# A minibinder against an RNA 2',3'-cyclic phosphodiesterase

An arginine stands on a strand of the target, an RNA 2',3'-cyclic phosphodiesterase from Uliginosibacterium, with a phenylalanine and an aspartate nearby. Our 66-residue minibinder therefore faces positive charge, negative charge and an aromatic surface within one small patch.

Target sequence: MVILVVARVLPRRRWRCWRAVQAEFTRTFFALWPPPEVAARLHALGKNKEGLPLRAGDLHLTLAFMGDVDAEEFECLRQIAASLSLPRASLRIRSLKYWPHNQILWAAPEIWPPELADFVTDLHAALTDAGFKLDVRDFVPHVTLLRKASTDLSLEVVEPVEWPLEGWSLAASAKSDGLRYRRLAEWAVA

Starting binder sequence: MRSFAENLLIFIDENPDDTRLQRMRRRVLAAIANGGDDPDDVSEFLDDLEFYGVSEEDQERILSAR

Computed backbone of the complex, before any changes:
Amino acid sequence: MVILVVARVLPRRRWRCWRAVQAEFTRTFFALWPPPEVAARLHALGKNKEGLPLRAGDLHLTLAFMGDVDAEEFECLRQIAASLSLPRASLRIRSLKYWPHNQILWAAPEIWPPELADFVTDLHAALTDAGFKLDVRDFVPHVTLLRKASTDLSLEVVEPVEWPLEGWSLAASAKSDGLRYRRLAEWAVA
Amino acid sequence: MRSFAENLLIFIDENPDDTRLQRMRRRVLAAIANGGDDPDDVSEFLDDLEFYGVSEEDQERILSAR
């Protein structure tokens, strides 16, 4: 790492421009991760759409984005997740939607189950109680299918994809051989 | 003319109390060392800023100062 700010530290005091601990895990997030057969069906929904498709192995539904964290914070995240129990639930993906401002084509669940809403509320509360900063703006559950998408679509109804939940993960950016994310810790459904 | 990553570093310095932005610093400095305008880096940084709740106006300011 290049520490240009350290070169500006005044001699009388070993002042550093910031006190942030260096991150060892980049772009860390909690997510629901579809099993391979569900991922393949979700991926197929984006077929013949203009844009850059995510690979089936990278498809996910983010529950909380934690960003760049150090090893101590990562372990804290693991411990928080271990104290929570993902409820038995199933998602039904029924529609495709498009966000023009970031050019994302995404798949939307028809109904967000109340037990999942409670789980996400509990997760967010546990994270903020532990001192993690979260943007608690409106949570919009979504599965990104294509980036840099080009379409006049506002809503498209599709044949449903049933996604019975099997677990959730703590993942991070770790690009290797065509995939963008690596699941670093996983927890099974209750 | 500054790169996207150099503009992002300035934005990070403008927000010293946001620990999530400060944690990006190492990656931003690495991106500057690689020219600062790599499209994949830019795309990922914009995603991070979106998740952190950085306004569309601020995102455009970082982009347009290039």
């Amino acid at each position: 790492m290049v520490i240009l700010v350290v070169a500006r530290v005044l001699p009388r005091r070993r002042w550093r421009c910031w006190r942030a601990v260096q991150a060892e895990f980049t772009r860390t997030f909690f997510a629901l991760w579809p099993p391979p057969e569900v991922a393949a069906r979700l991926h197929a929904l984006g077929k013949n759409k203009e844009g850059l498709p995510l690979r089936a192995g990278d498809l996910h539904l983010t529950l909380a984005f934690m960003g760049d964290v150090d090893a101590e914070e990562f372990e804290c995240l693991r411990q928080i997740a271990a104290s929570l129990s993902l409820p038995r639930a199933s998602l039904r993906i029924r529609s495709l939607k498009y966000w023009p401002h970031n050019q994302i084509l995404w798949a939307a669940p028809e109904i967000w189950p109340p037990e999942l809403a409670d789980f996400v509320t509990d997760l967010h509360a546990a994270l903020t109680d532990a001192g993690f900063k979260l943007d608690v703006r409106d949570f919009v559950p979504h599965v990104t299918l294509l980036r840099k998408a080009s379409t006049d679509l506002s809503l498209e109804v599709v044949e449903p994809v049933e996604w019975p939940l099997e677990g959730w993960s703590l993942a991070a950016s770790a690009k290797s051989d065509g995939l963008r994310y690596r699941r670093l810790a996983e927890w099974a459904v209750a | 003319m500054r790169s996207f990553a150099e503009n992002l570093l300035i934005f990070i310095d403008e927000n010293p109390d946001d620990t999530r932005l400060q944690r990006m610093r190492r990656r931003v400095l690495a991106a500057i060392a690689n020219g600062g305008d790599d499209p994949d880096d830019v795309s990922e940084f914009l995603d991070d800023l979106e998740f952190y709740g950085v306004s569309e106006e601020d995102q455009e300011r970082i982009l347009s100062a290039r």

All structures and binding effects here are computed estimates, which only experiments could confirm. Each round mutates the reference, meaning the best design so far, and is compared with it. Mutations are always in the binder. Both chains have an R27, the target's being that strand arginine.

## Helix 2 and the target's acidic patch

Round 1. Does the M24Q variant retain less affinity for the target than the reference?

Prediction: Yes, it retains less. M24, in helix 2, only grazes target D68, and with glutamine there the complex has no reliable placement. So faint a contact does not explain the loss, though a polar amide may suit the helix's own packing less well. We keep methionine.

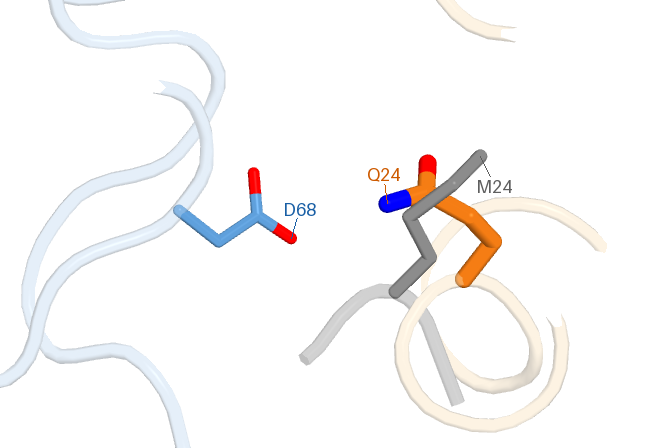
M24Q beside target D68, with the old side chain in gray, the new one in orange and target residues in blue. Throughout, dashed lines are the polar contacts of just the one model drawn; the text goes by what most predictions agree on, which may be fewer bonds.

Round 2. Judge the R23G variant: does binding to the target drop?

Prediction: Yes, it drops sharply. The neighboring R23 forms a salt bridge with target E73, and the glycine variant cannot be positioned with confidence. Glycine removes the charge and also tends to loosen a helix, so this round cannot separate the two effects. Arginine stays.

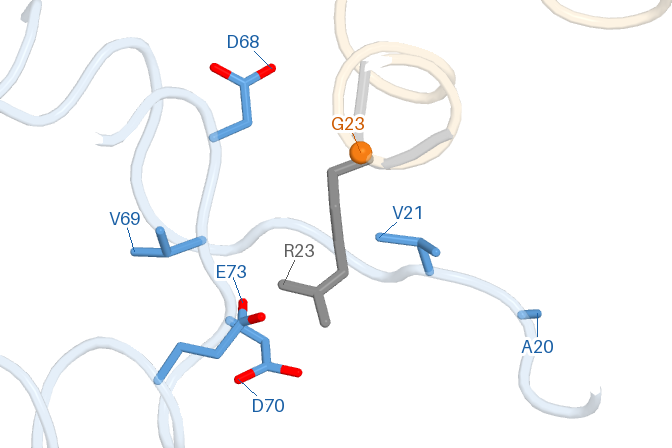
R23G with target D68, D70 and E73.

Round 3. Is the L29I variant an improvement on the reference?

Prediction: No, roughly equal. Neither leucine nor isoleucine at this helix 2 position holds a lasting contact with the target. The binder does shift: R23 picks up target V21 and D70, D40 trades target R180 for K148, and S43 and R20 lose contacts with target R147 and K133, respectively. These changes may cancel out, and leucine remains.

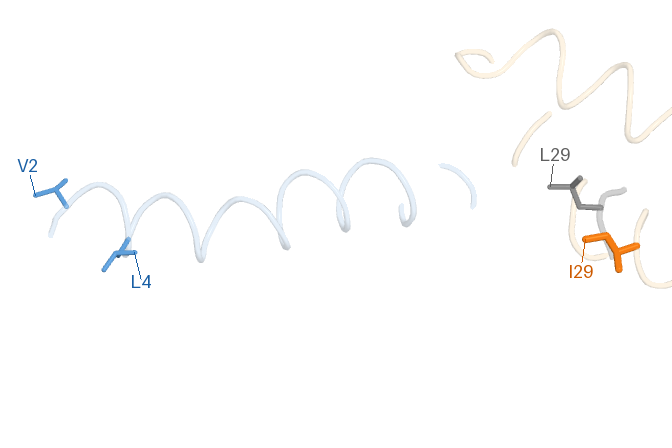
L29I with target V2 and L4.

## Helices 3 and 4 along the aromatic residues

Round 4. Where does the combination of E50Q, Y52F, E56P and E60L belong: stronger binder, weaker binder, or no change?

Prediction: Stronger binder. In helix 3, Q50 keeps the glutamate's hydrogen bond to target H101 and adds contact with target W99. F52 lies against target F65 and G67 just as tyrosine does, so the hydroxyl looks dispensable. In helix 4, P56 preserves the contact with target H101, while L60 reaches that histidine where E60 has no stable partner. The unchanged Q59 joins them.

Replacing acids with neutral side chains plausibly lets the binder fit more closely around these rings, but no single mutation can take the credit. All four enter the reference.

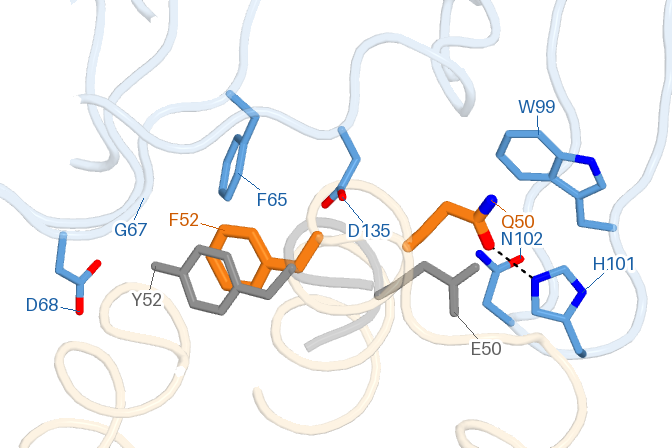
Y52F and E50Q with target F65, G67, W99 and H101.

## The arginines of helix 2

Round 5. What about R27I: good idea or bad idea for binding?

Prediction: Bad idea; binding drops. Binder R27 sits against target T26, R27 and D68, forming a salt bridge with the aspartate. Isoleucine retains only T26. Other contacts rearrange, with binder R23 meeting the backbone of target D68 and binder D47 losing its bridge to target R27. Two arginines close together might look like a flaw, yet the reach and the pairing with D68 seem to outweigh the repulsion. We keep arginine.

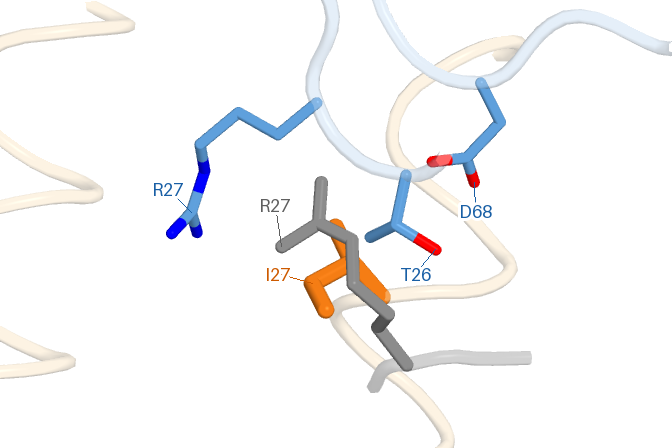
R27I with target T26, R27 and D68.

Round 6. With R23M, is binding to the target tightened or loosened?

Prediction: Greatly loosened, by the look of it. Methionine cannot form the salt bridge to target E73, and no dependable arrangement of the complex emerges. Unlike glycine, it is long and comfortable in a helix, so the two results together suggest that arginine's charged tip is what matters. R23 stays.

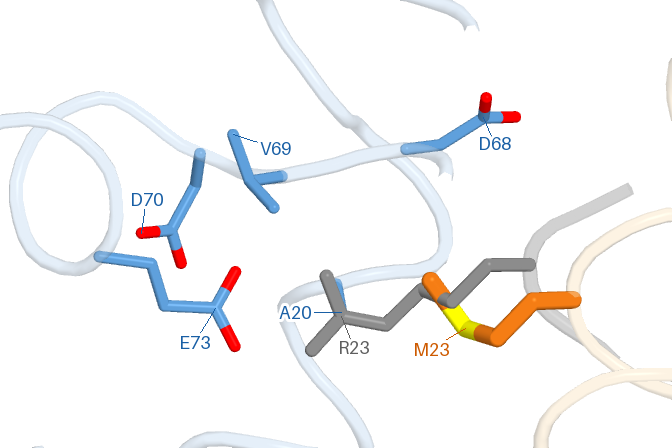
R23M with target D68, D70 and E73.

## The middle of helix 3 and the interface margins

Round 7. Does the D47E variant hold less affinity than the reference?

Prediction: No, it holds more. D47, in helix 3, pairs with target R27. Glutamate keeps that salt bridge, adds one to target R147 and rests against target I104. The charge is the same, so the extra methylene probably helps by carrying the carboxylate farther into this basic region. E47 joins the reference.

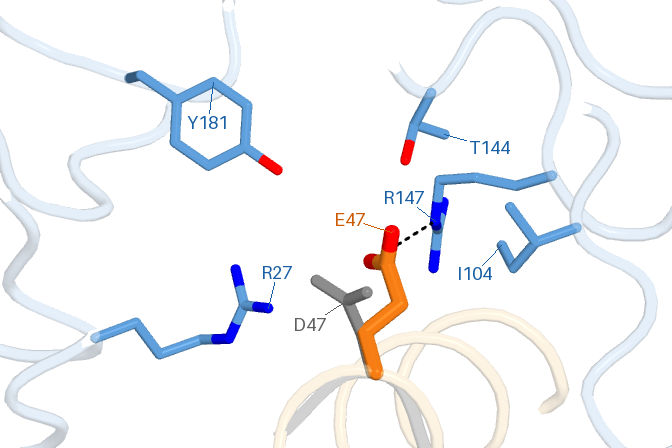
D47E with target R27, I104 and R147.

Round 8. Now judge Q22M: does binding drop?

Prediction: No, it holds steady. Position 22 of helix 2 has no persistent partner on the target as either glutamine or methionine, so the greasier side chain has little to offer. A salt bridge between binder D18 and target K133 disappears at no apparent cost. Glutamine remains.

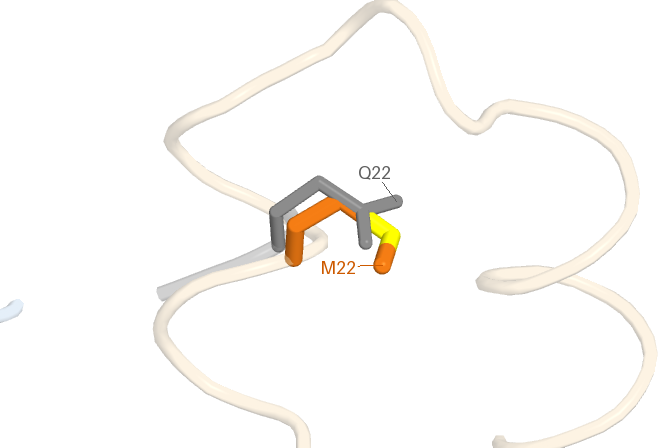
Q22M, with no target residue near enough to draw.

Round 9. Would you expect P56K to improve on the reference?

Prediction: No, roughly equal. Lysine touches target H101, as proline and the original glutamate do, which suggests a tolerant position in helix 4. Binder Q59 loses its contact with that histidine, and binder R23 its hydrogen bond to the backbone of target D68, without a clear penalty. We keep proline.

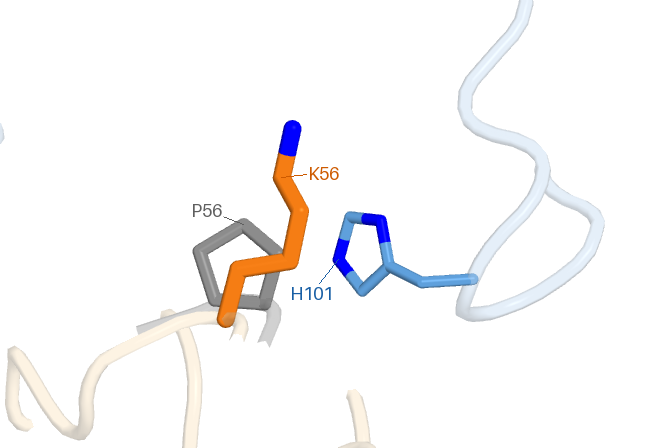
P56K with target H101.

Round 10. Sort L46H into one of three bins: stronger binder, weaker binder, or no change.

Prediction: Much weaker binder. Leucine and histidine at this helix 3 position both lean against target N102, so the contacts do not explain the drop. Perhaps a flat, polar ring fits poorly where a hydrophobic side chain sits well. Leucine stays.

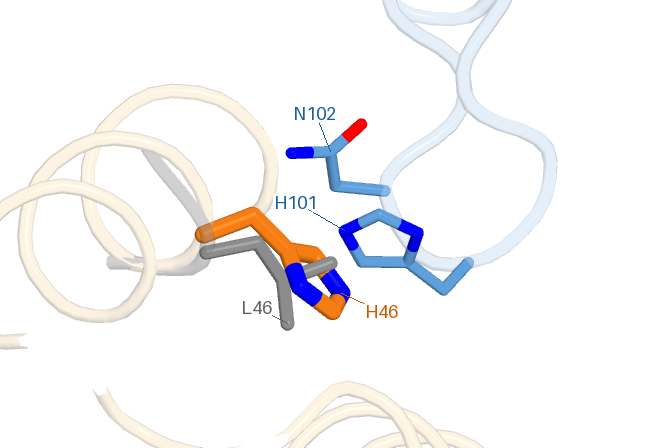
L46H with target H101 and N102.

Round 11. And E47A: good idea or bad idea for binding?

Prediction: Bad idea; binding drops steeply. Alanine gives up the salt bridges to target R27 and R147 and the contact with I104, merely brushing target R27. Binder R23 also loses its hydrogen bond to the backbone of target D68. Glutamate outperforms both aspartate and alanine, so position 47 appears to need charge and length together. E47 stays.

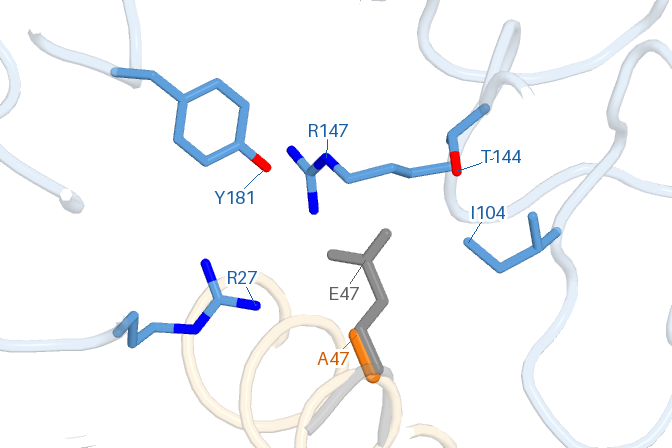
E47A with target R27, I104 and R147.

Round 12. Does D48E tighten binding or loosen it?

Prediction: Seemingly neither. Both acids at this helix 3 position lie against target F65 and form a salt bridge with target R27. The longer glutamate also approaches the negative charge of target D68. Elsewhere, binder S43 settles against target R147, while binder D40 loses its links to target R147 and K175. Extra reach probably buys little when aspartate already meets its partner, and D48 remains.

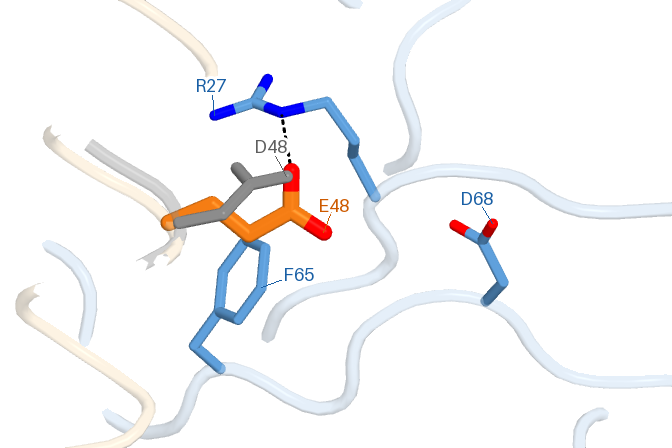
D48E with target R27, F65 and D68.

## The basic patch and the edges of the interface

Round 13. Does the S43K variant retain less affinity than the reference?

Prediction: Yes, far less. S43, in helix 3, hydrogen-bonds to target R147, whereas the lysine variant finds no trustworthy position on the target. A long, positive side chain beside target R147 and K148 could bring both crowding and repulsion, though that is only an inference. We keep serine.

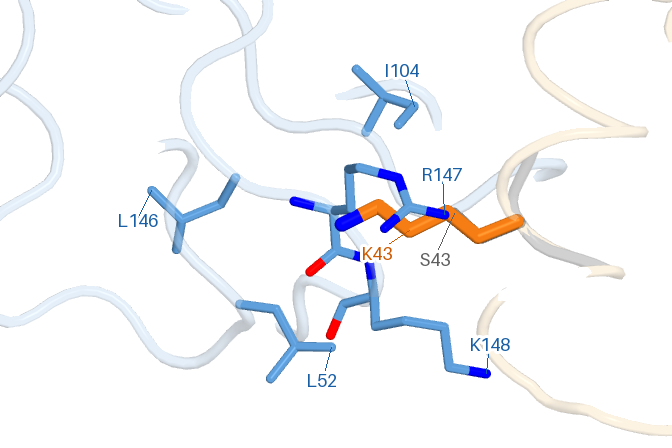
S43K laid onto the reference's pose, with target L52, R147 and K148.

Round 14. Consider T19E: does binding drop?

Prediction: No, it climbs. Neither threonine nor glutamate at this helix 2 position keeps hold of the target, so any benefit appears indirect. Binder R23 gains contact with target F25 and D68, and binder P39 with target L52. Meanwhile, binder D18, R27 and D40 lose contacts with target K133, T26 and R147, respectively. An acid near the start of a helix can stabilize it, which might help seat R23, but the contacts leave the cause open. E19 enters the reference.

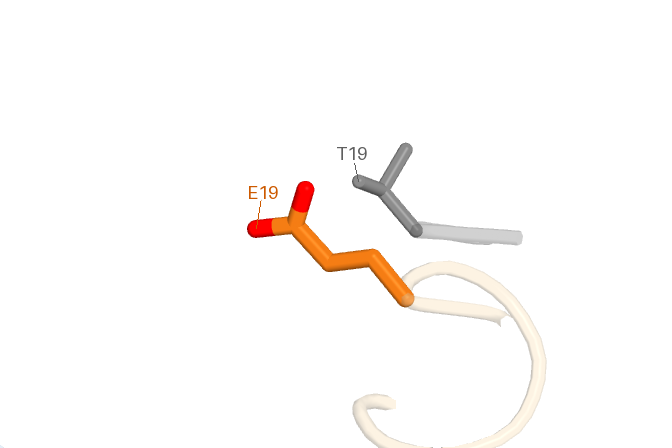
T19E, with no target residue within drawing distance.

Round 15. Is E44W an improvement on the reference?

Prediction: No, a large step backward. E44, in helix 3, forms salt bridges with target R27 and R180 and a hydrogen bond with Y181. Tryptophan touches all of these and target R147 too, but makes none of those polar bonds. Binder R23, P39 and S43 lose contacts, while binder R27, D40 and E47 gain some. Broad contact seems a poor substitute for a carboxylate between arginines, and glutamate stays.

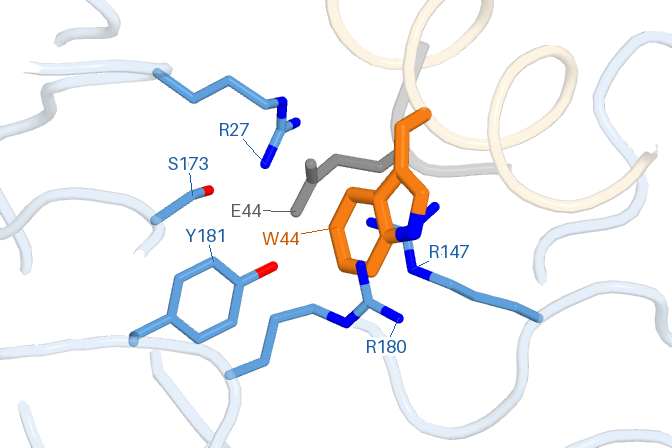
E44W with target R27, R147, R180 and Y181.

Round 16. Which bin takes L63R: stronger binder, weaker binder, or no change?

Prediction: No change. L63, in helix 4, rests against target Q103. Arginine keeps that contact and adds hydrogen bonds to the backbone of target P100 and H101. Those bonds may only repay the cost of taking a flexible, charged side chain partly out of water. Leucine remains.

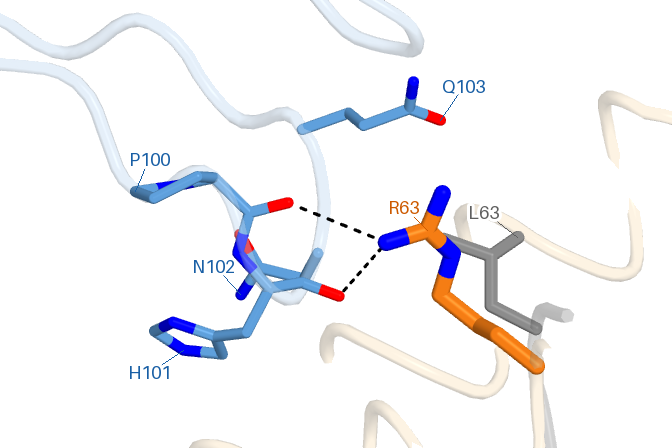
L63R with target P100, H101 and Q103.

## What this target wants from a binder

The best design is the reference from round 14, carrying T19E, D47E, E50Q, Y52F, E56P and E60L. It is predicted to bind far better than the starting design, with a confidently modelled interface.

Final binder sequence: MRSFAENLLIFIDENPDDERLQRMRRRVLAAIANGGDDPDDVSEFLEDLQFFGVSPEDQLRILSAR

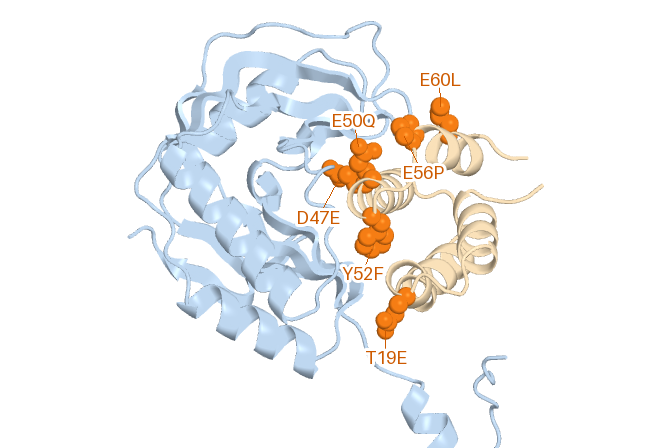
The whole final complex, with the target in pale blue, the binder in pale orange and side chains that differ from the start as orange spheres.

The predictions favor arginines at binder positions 23 and 27, facing target E73 and D68, and acids along helix 3. E44 pairs with target R27 and R180, and position 48 meets target R27 about equally well as aspartate or glutamate. Position 47 prefers glutamate. In the final model it touches target I104 and hydrogen-bonds to H142 and T144, so its polar partners can vary.

Around that charged center, the favored design keeps a small serine at 43 beside target R147 and leucine at 46 against target N102. F51 and F52 cover target F65, although F51 is never varied. Q50, P56 and L60 gather around target H101, and are supported only as a group with F52. The predictions also favor M24 and E19, for reasons their own contacts do not reveal, and tolerate the substitutions tried at 22, 29, 56 and 63.

They argue against removing the charge at 23, 27, 44 or 47, and against lysine at 43, histidine at 46 or glutamine at 24. Matching this target's charges with side chains of the right length appears to count for more than simply touching more of its surface.